The starting design is a 93-residue minibinder set against a phospholipid transport system transporter-binding protein from Moraxellaceae.

Target sequence: MSNVATLTMQNTRLHLGGVVHFDNAEKVCQDGLELLKKSPNPLIVDMQALESSSSVVIAILLRWMRAANQAQQRLCIANMPDKLRAIVRVSGLTDAFSEVD

Starting design: MSEKQLITKLVFIIFAHLDNEDPENSREKIKELLKKEKEVREAAKKVDKRKLKTKLVNSSMGFIAELDLSEEELEKLRKKFAKLADIIVDVLQ

Predicted structure:
């Protein structure tokens, strides 16, 4: 079982996969900020390959969304895991993220 | 580790525990995590305890600043951020 997070730009989507937790969250966040500079608009973050849904991912997504907004891009989420969506709602952030298919 | 880096890491801990209805339920997991984070603990010793709490709350509110949240939603989140920040400061003593 992998304890490694992955970020890859493929098919105009930023694919977030693997395991995101405290030890790697800051690096994942920074790597994504660099990739955003070359990203299409809208930027779609695809989470289909995400193996675990830690609520720290919420902080990463918020940082990416702020960076995208500052560059006049729109950030959308695809394939958000149901567990993470529930965490977003319980955390009081319902409707914070635009979701697409 | 700089103070800015310290604050960011601790804010990530706050967000990792937002899903608990009672922040006190997060205390033991936060204690166990910070036990392993020697650099964080050493950096925290250099920052005034009251100032650290204030910086954690303010920074956490900054993460959600661009969201269109009602006044009620913002206050609920601020209270949760404050409780989690208190727990973090307690554990780091």
């Amino acid at each position: 079982m992998s304890n490694v997070a992955t970020l890859t730009m493929q098919n105009t989507r930023l694919h977030l996969g693997g395991v995101v937790h405290f030890d790697n969250a800051e690096k994942v966040c920074q790597d994504g900020l660099e990739l955003l500079k070359k990203s299409p608009n809208p930027l779609i973050v695809d989470m289909q390959a995400l193996e675990s849904s830690s609520s720290v991912v919420i902080a990463i997504l918020l940082r990416w969304m702020r960076a995208a907004n500052q560059a006049q891009q729109r950030l959308c989420i695809a394939n958000m895991p149901d567990k993470l969506r529930a965490i977003v709602r319980v955390s009081g952030l319902t409707d914070a993220f635009s979701e697409v298919d | 580790m700089s103070e800015k880096q310290l604050i960011t890491k601790l804010v990530f801990i706050i967000f990792a525990h937002l899903d608990n209805e009672d922040p006190e339920n997060s205390r033991e997991k936060i204690k166990e995590l910070l036990k392993k984070e020697k650099e964080v603990r050493e950096a925290a010793k250099k920052v005034d305890k009251r100032k650290l709490k204030t910086k954690l709350v303010n920074s956490s509110m900054g993460f959600i600043a661009e969201l269109d949240l009602s006044e009620e939603e913002l206050e609920k989140l601020r209270k949760k951020f404050a409780k989690l920040a208190d727990i973090i400061v307690d554990v780091l003593q």

The binder's first helix lies across the target, with Phe12 against target Ala25, Glu26, Cys29, Val56 and Ala59. Binder Lys9, Ile13, Leu33 and Glu37 gather around target Phe22, while binder Phe15, Phe63 and Leu67 meet target Leu62. All structures and outcomes here come from a structural model, so they are plausible predictions that no experiment has verified. Edits always refer to binder residues.

## Mutant 1: Asp19→Ile + Leu67→Asp

Asp19 rests on target Ile87, and Leu67 on target Leu62, Met65 and Ala96. Evaluated together, these edits badly hurt predicted binding, and the model cannot place the binder reliably. A charge on that greasy patch is a plausible cause, though either edit could be responsible.

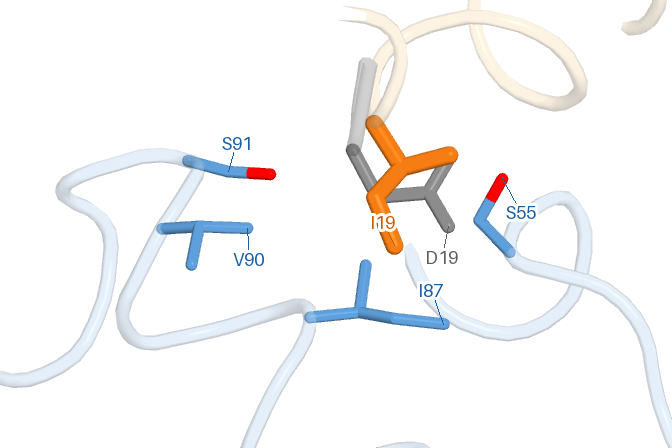
Asp19→Ile near target Ser55, Ile87, Val90 and Ser91, with the old side chain gray, the new one orange and target residues blue. In every panel, a dashed line is a polar contact in that particular model; the discussion ignores those that don't recur across predictions.

## Mutant 2: Leu18→Asn

Leu18, in the loop after the first helix, touches target Ser91. With Asn in place, predicted binding falls steeply, and no dependable pose emerges. Asn is similar in size but polar, so leucine's hydrophobicity probably matters, whether for the interface or for shaping the loop.

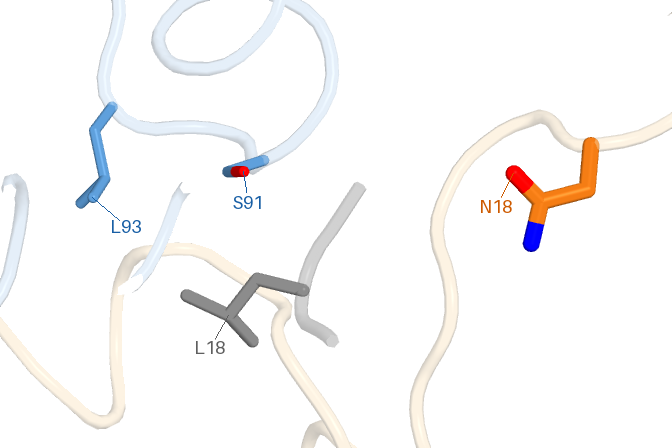
Leu18→Asn, laid onto the earlier design's pose, with target Ser91 and Leu93.

## Mutant 3: Lys9→Arg + Ala16→Ser

Lys9 touches target Phe22 and forms a salt bridge with target Glu26, while Ala16 makes a backbone hydrogen bond to target Ser55. This mutant is the stronger predicted binder and becomes the running best. Both residues keep those interactions, and Arg9 also packs against Glu26. Arginine's broad charged tip may cover the surface better, but Ser16 could share the credit.

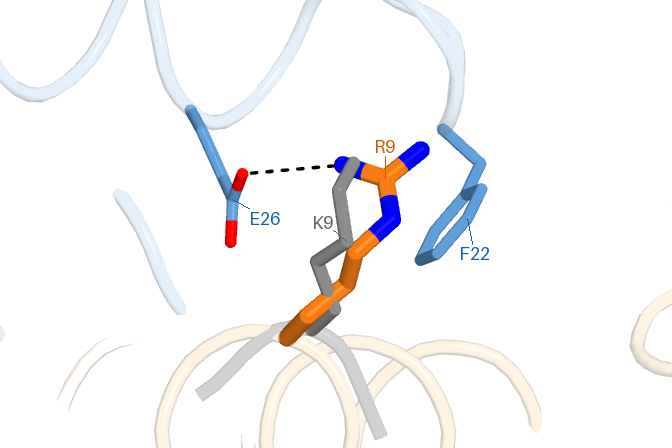
Lys9→Arg with target Phe22 and Glu26.

## Mutant 4: Ile13→Gln + Glu37→Tyr

Ile13 packs against target Phe22, and Glu37 sits near the like charge of target Asp23. Predicted binding is about unchanged, so the running best stays. Tyr37 contacts Phe22 and hydrogen-bonds to Asp23, but Gln13 only grazes Phe22 and binder Arg9 loses its salt bridge. Gains and losses may cancel.

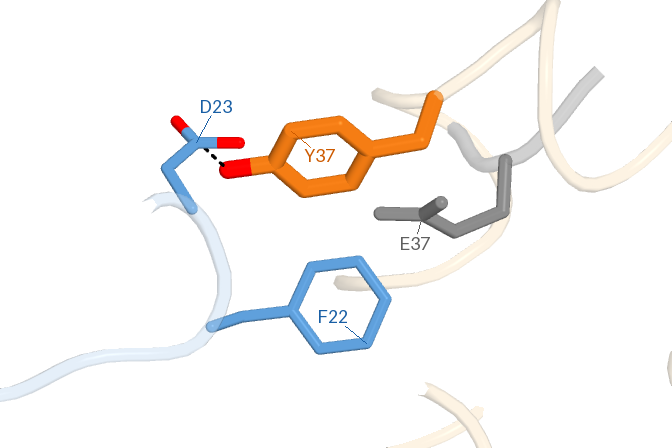
Glu37→Tyr with target Phe22 and Asp23.

## Mutant 5: Phe63→Met

Phe63 lies on target Ala59 and Leu62. In the model, this mutant performs worse than the running best. The methionine keeps only Ala59, and some first-helix contacts loosen too. A slender, flexible chain probably fills this space less firmly than a ring.

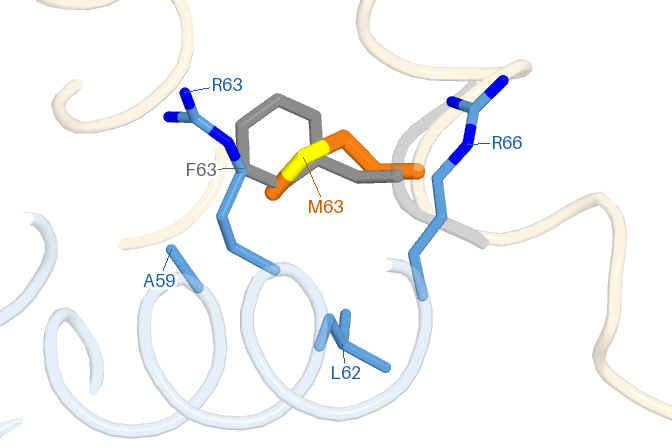
Phe63→Met with target Ala59, Leu62, Arg63 and Arg66.

## Mutant 6: Leu18→Glu + Leu67→Tyr

Leu18 touches target Ser91, and Leu67 covers target Leu62, Met65 and Ala96. The pair severely hurts predicted binding, leaving the pose uncertain. Glu18 echoes the earlier polar replacement there, though the bulk of Tyr67 may add to the damage.

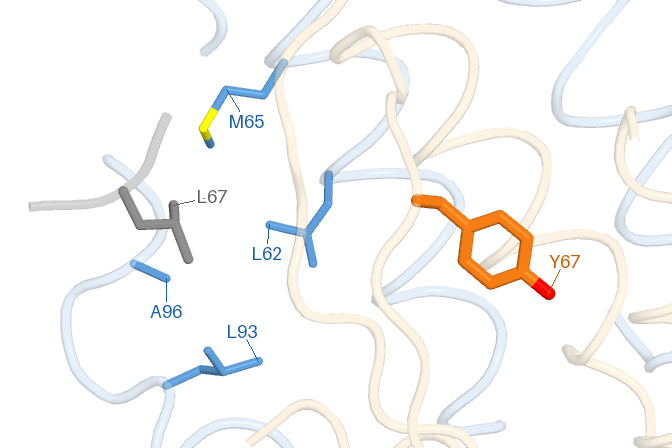
Leu67→Tyr, laid onto the earlier design's pose, with target Leu62, Met65, Leu93 and Ala96.

## Mutant 7: Ile13→Glu + Phe63→His

Ile13 meets target Phe22, and Phe63 meets target Ala59 and Leu62. With both edits in place, predicted binding drops sharply, and the model finds no convincing arrangement. Making both hydrophobic contacts polar probably removes much of the incentive to bury them.

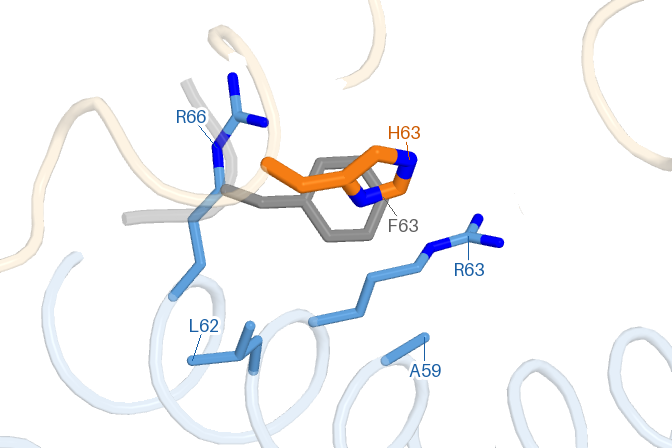
Phe63→His with target Ala59, Leu62, Arg63 and Arg66.

## Mutant 8: Phe12→Leu + Leu67→Tyr

Phe12 spans target Phe22, Ala25, Glu26, Cys29, Val56 and Ala59, while Leu67 sits on target Leu62, Met65 and Ala96. This mutant is by far the weaker predicted binder. Tyr67 keeps the old contacts and hydrogen-bonds to the target backbone at Leu62 and Arg66. Leu12, however, no longer reaches Ala25, Cys29 or Ala59, so an underfilled pocket is a likely contributor.

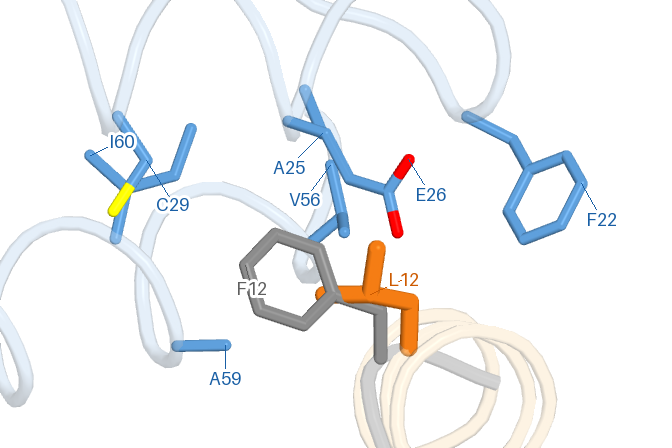
Phe12→Leu with target Phe22, Ala25, Glu26, Cys29, Val56, Ala59 and Ile60.

## Mutant 9: Phe12→Leu + Ile13→Tyr

Phe12 fills the pocket between target Ala25 and Ala59, and Ile13 leans on target Phe22. Predicted binding is greatly reduced, with no trustworthy pose. Leu12 has now accompanied a large loss with different partners, which casts suspicion on it without clearing Tyr13.

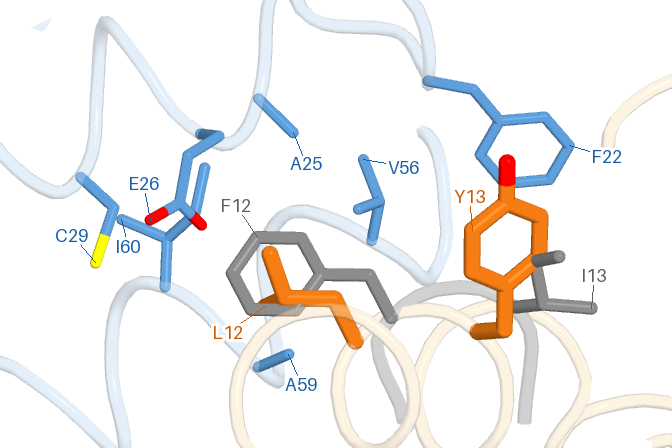
Phe12→Leu + Ile13→Tyr with target Phe22, Ala25, Glu26, Cys29, Val56, Ala59 and Ile60.

## Mutant 10: Glu66→Asp

Glu66 lies against target Arg66 and hydrogen-bonds to target Asn69. The mutant is predicted to outperform the running best and replaces it. Asp66 keeps the hydrogen bond but leaves the arginine, while binder Phe15 gains target Ile58. The contacts do not clearly explain the gain, though a shorter side chain has less freedom to lose on binding.

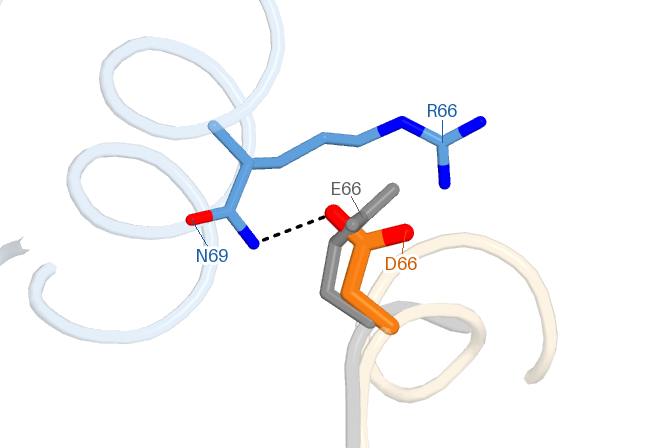
Glu66→Asp with target Arg66 and Asn69.

## Mutant 11: Phe12→Tyr + Ile13→Leu

Phe12 occupies the pocket bordered by target Glu26 and Ala59, and Ile13 touches target Phe22. Together the edits help predicted binding greatly, and both are carried forward.

Tyr12 keeps most of the ring's packing and adds hydrogen bonds to target Glu26 and Arg63. Leu13 stays on Phe22. Elsewhere, binder Arg9 loses its salt bridge but meets target Asp23, and binder Asp66 forms a salt bridge with target Arg66. The hydroxyl seems well matched to the pocket's polar rim, although Leu13, which favors helices, may also contribute.

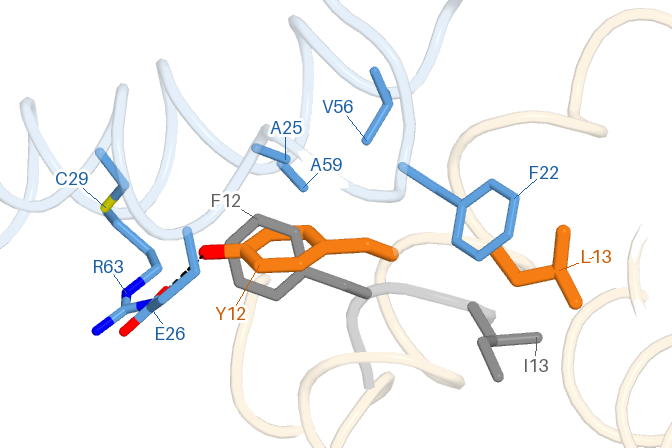
Phe12→Tyr + Ile13→Leu with target Phe22, Ala25, Glu26, Cys29, Val56, Ala59 and Arg63.

## Mutant 12: Phe15→Tyr + Leu77→Gly

Phe15 packs on target Ala59 and Leu62, with a backbone hydrogen bond to target Ser55. Leu77 touches target Ser91 and Leu93. With these edits, predicted binding falls a long way. Tyr15 retains its contacts and adds target Ile58, whereas Gly77 has no lasting contact. Glycine removes packing and may weaken its helix, though burying the new hydroxyl could also be costly.

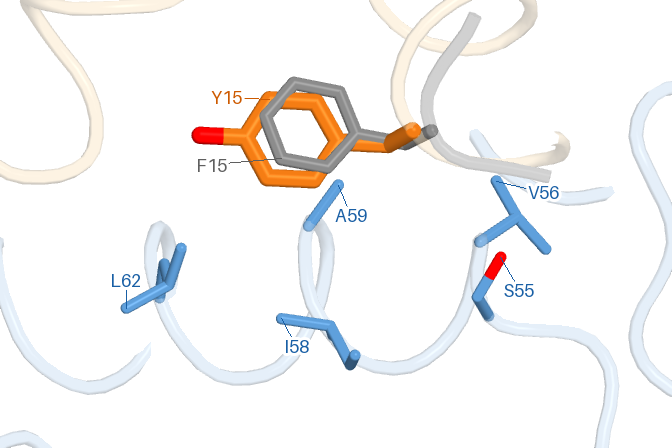
Phe15→Tyr with target Ser55, Val56, Ile58, Ala59 and Leu62.

## Mutant 13: Tyr12→Trp + Leu67→Met

Tyr12 fills its pocket and hydrogen-bonds to target Glu26 and Arg63, while Leu67 touches target Leu62 and Ala96. The mutant is a much weaker predicted binder. Trp12 additionally reaches target Cys29 and Ile60, and Met67 reaches target Met65, but tyrosine's hydrogen bonds are gone. Extra packing may not repay their loss.

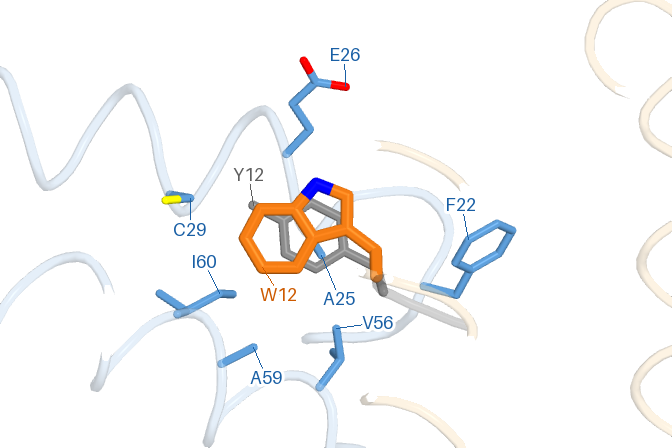
Tyr12→Trp with target Phe22, Ala25, Glu26, Cys29, Val56, Ala59 and Ile60.

## Mutant 14: Glu37→Trp + Leu77→Gln

Glu37 touches target Phe22 near Asp23, and Leu77 rests on target Ser91 and Leu93. Binding is predicted to be heavily reduced. Trp37 sits on Phe22, while binder Arg9 loses both Phe22 and Asp23. Gln77 exchanges its packing for a hydrogen bond to the Ser91 backbone. Crowding near Phe22 or the loss of hydrophobic cover on Leu93 could each be to blame.

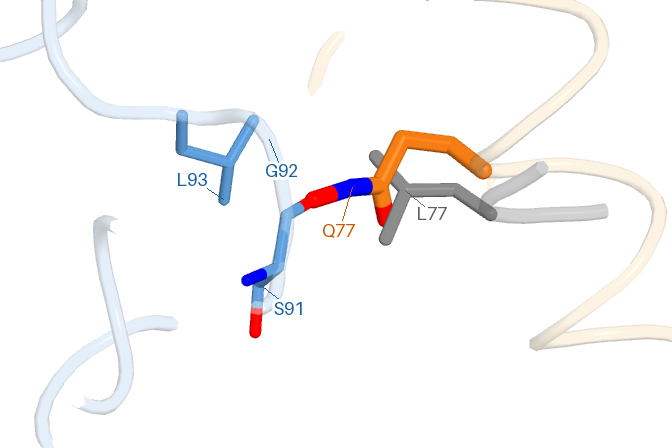
Leu77→Gln with target Ser91, Gly92 and Leu93.

## Mutant 15: Asp19→Ala + Phe63→Ala

Asp19 contacts target Ile87, and Phe63 now lies on target Ala59 and Arg63. In the model, the mutant performs far worse than the running best. Ala19 still meets Ile87, but Ala63 merely brushes target Leu62. The gap left by the ring is the likelier cause.

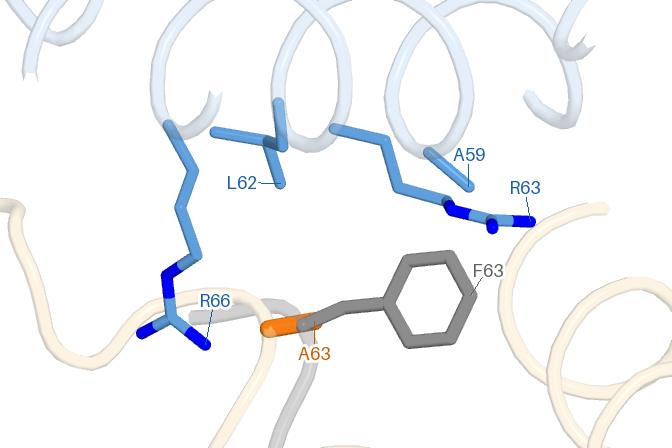
Phe63→Ala with target Ala59, Leu62, Arg63 and Arg66.

## Mutant 16: Phe15→Trp + Glu73→Tyr

Phe15 sits on target Ala59 and Leu62, while Glu73 hardly reaches target Gly92. The pair helps predicted binding and gives a new running best. Trp15 extends to target Val56, Ile58 and Leu93, keeps the Ser55 hydrogen bond and adds a backbone-to-backbone one with Val56. Tyr73 lies over target Ser91 and Gly92. Both rings probably bury more surface, and their contributions cannot be separated.

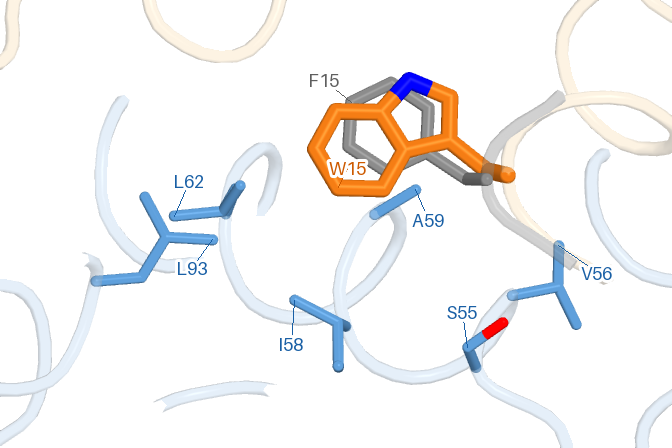
Phe15→Trp with target Ser55, Val56, Ile58, Ala59, Leu62 and Leu93.

## Mutant 17: Phe63→Ile + Tyr73→Leu

Phe63 contacts target Ala59 and Arg63, and Tyr73 covers target Ser91 and Gly92. With these edits, predicted binding stays about level, and neither is kept. Ile63 packs on target Ala59 and Leu62 and makes a backbone hydrogen bond to target Arg66. Leu73 retains Gly92. Branched hydrophobic side chains apparently can stand in for these rings, at least together.

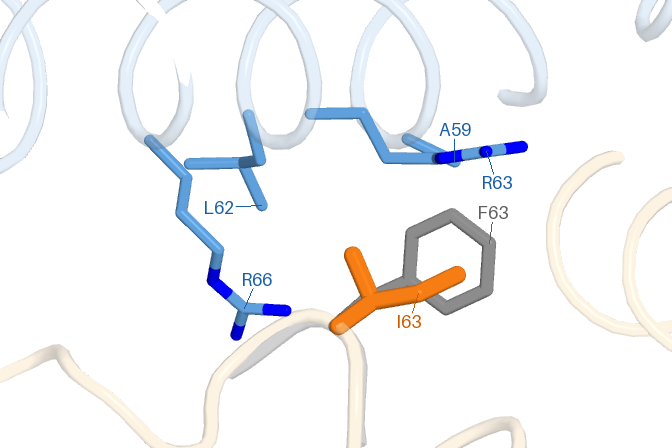
Phe63→Ile with target Ala59, Leu62, Arg63 and Arg66.

## Mutant 18: Tyr12→Val + Leu18→His

Tyr12 fills its pocket and bonds to target Glu26 and Arg63. Leu18 now lies against target Ser55, with a backbone hydrogen bond to it. This mutant is a far weaker predicted binder, and the model settles on no clear pose. Valine is probably too short for the pocket, and histidine again makes position 18 polar.

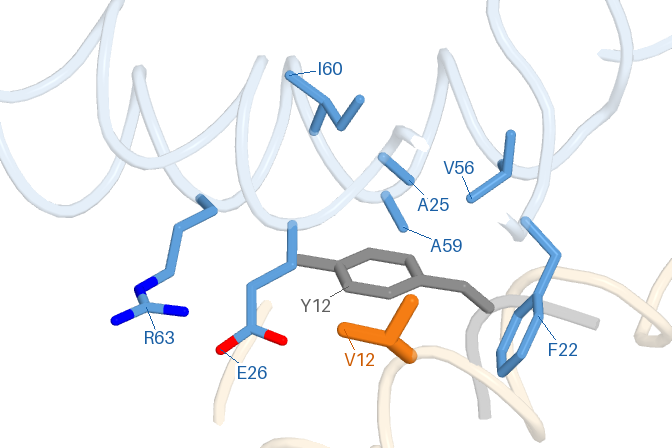
Tyr12→Val with target Phe22, Ala25, Glu26, Val56, Ala59, Ile60 and Arg63.

## The resulting design

The overall best is mutant 16, which carries Lys9→Arg + Phe12→Tyr + Ile13→Leu + Phe15→Trp + Ala16→Ser + Glu66→Asp + Glu73→Tyr. It is predicted to bind far better than the start, and its interface is modelled with confidence.

Final design: MSEKQLITRLVYLIWSHLDNEDPENSREKIKELLKKEKEVREAAKKVDKRKLKTKLVNSSMGFIADLDLSEEYLEKLRKKFAKLADIIVDVLQ

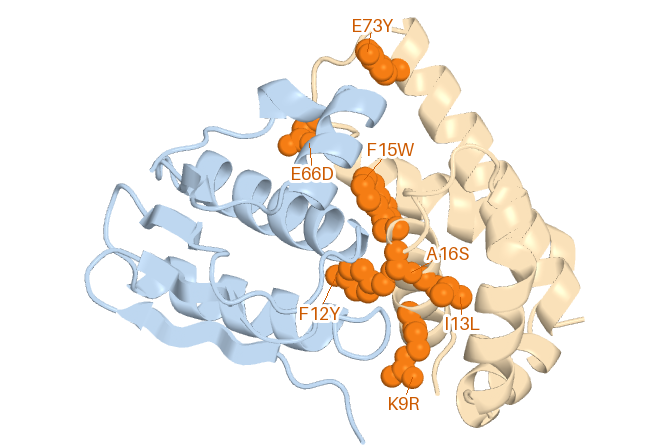
The whole final complex, with the target pale blue, the binder pale orange and side chains that differ from the start as orange spheres.

## What this target wants

The predictions favor aromatic anchors on the binder's first helix. At position 12 they favor tyrosine, whose ring fills the pocket by target Ala25, Val56 and Ala59 while its hydroxyl can reach Glu26 and Arg63. At 15 they favor tryptophan, spreading over target Ile58, Leu62 and Leu93. Both arrived with partner edits, so their individual credit is inferred.

Around these anchors, the favored binder has Arg9 and Leu13 on target Phe22, Ser16 by target Ser55, and a short acid at 66 facing target Arg66. Position 63 suits phenylalanine or possibly isoleucine, and 73 suits tyrosine or possibly leucine.

The predictions argue against polar residues at 18, methionine at 63, and, on paired evidence, histidine or alanine at 63 and leucine, valine or tryptophan at 12. They also favor keeping Leu67 and Leu77 near the target's hydrophobic surface, since every mutant that replaced either fared far worse, though always alongside another edit.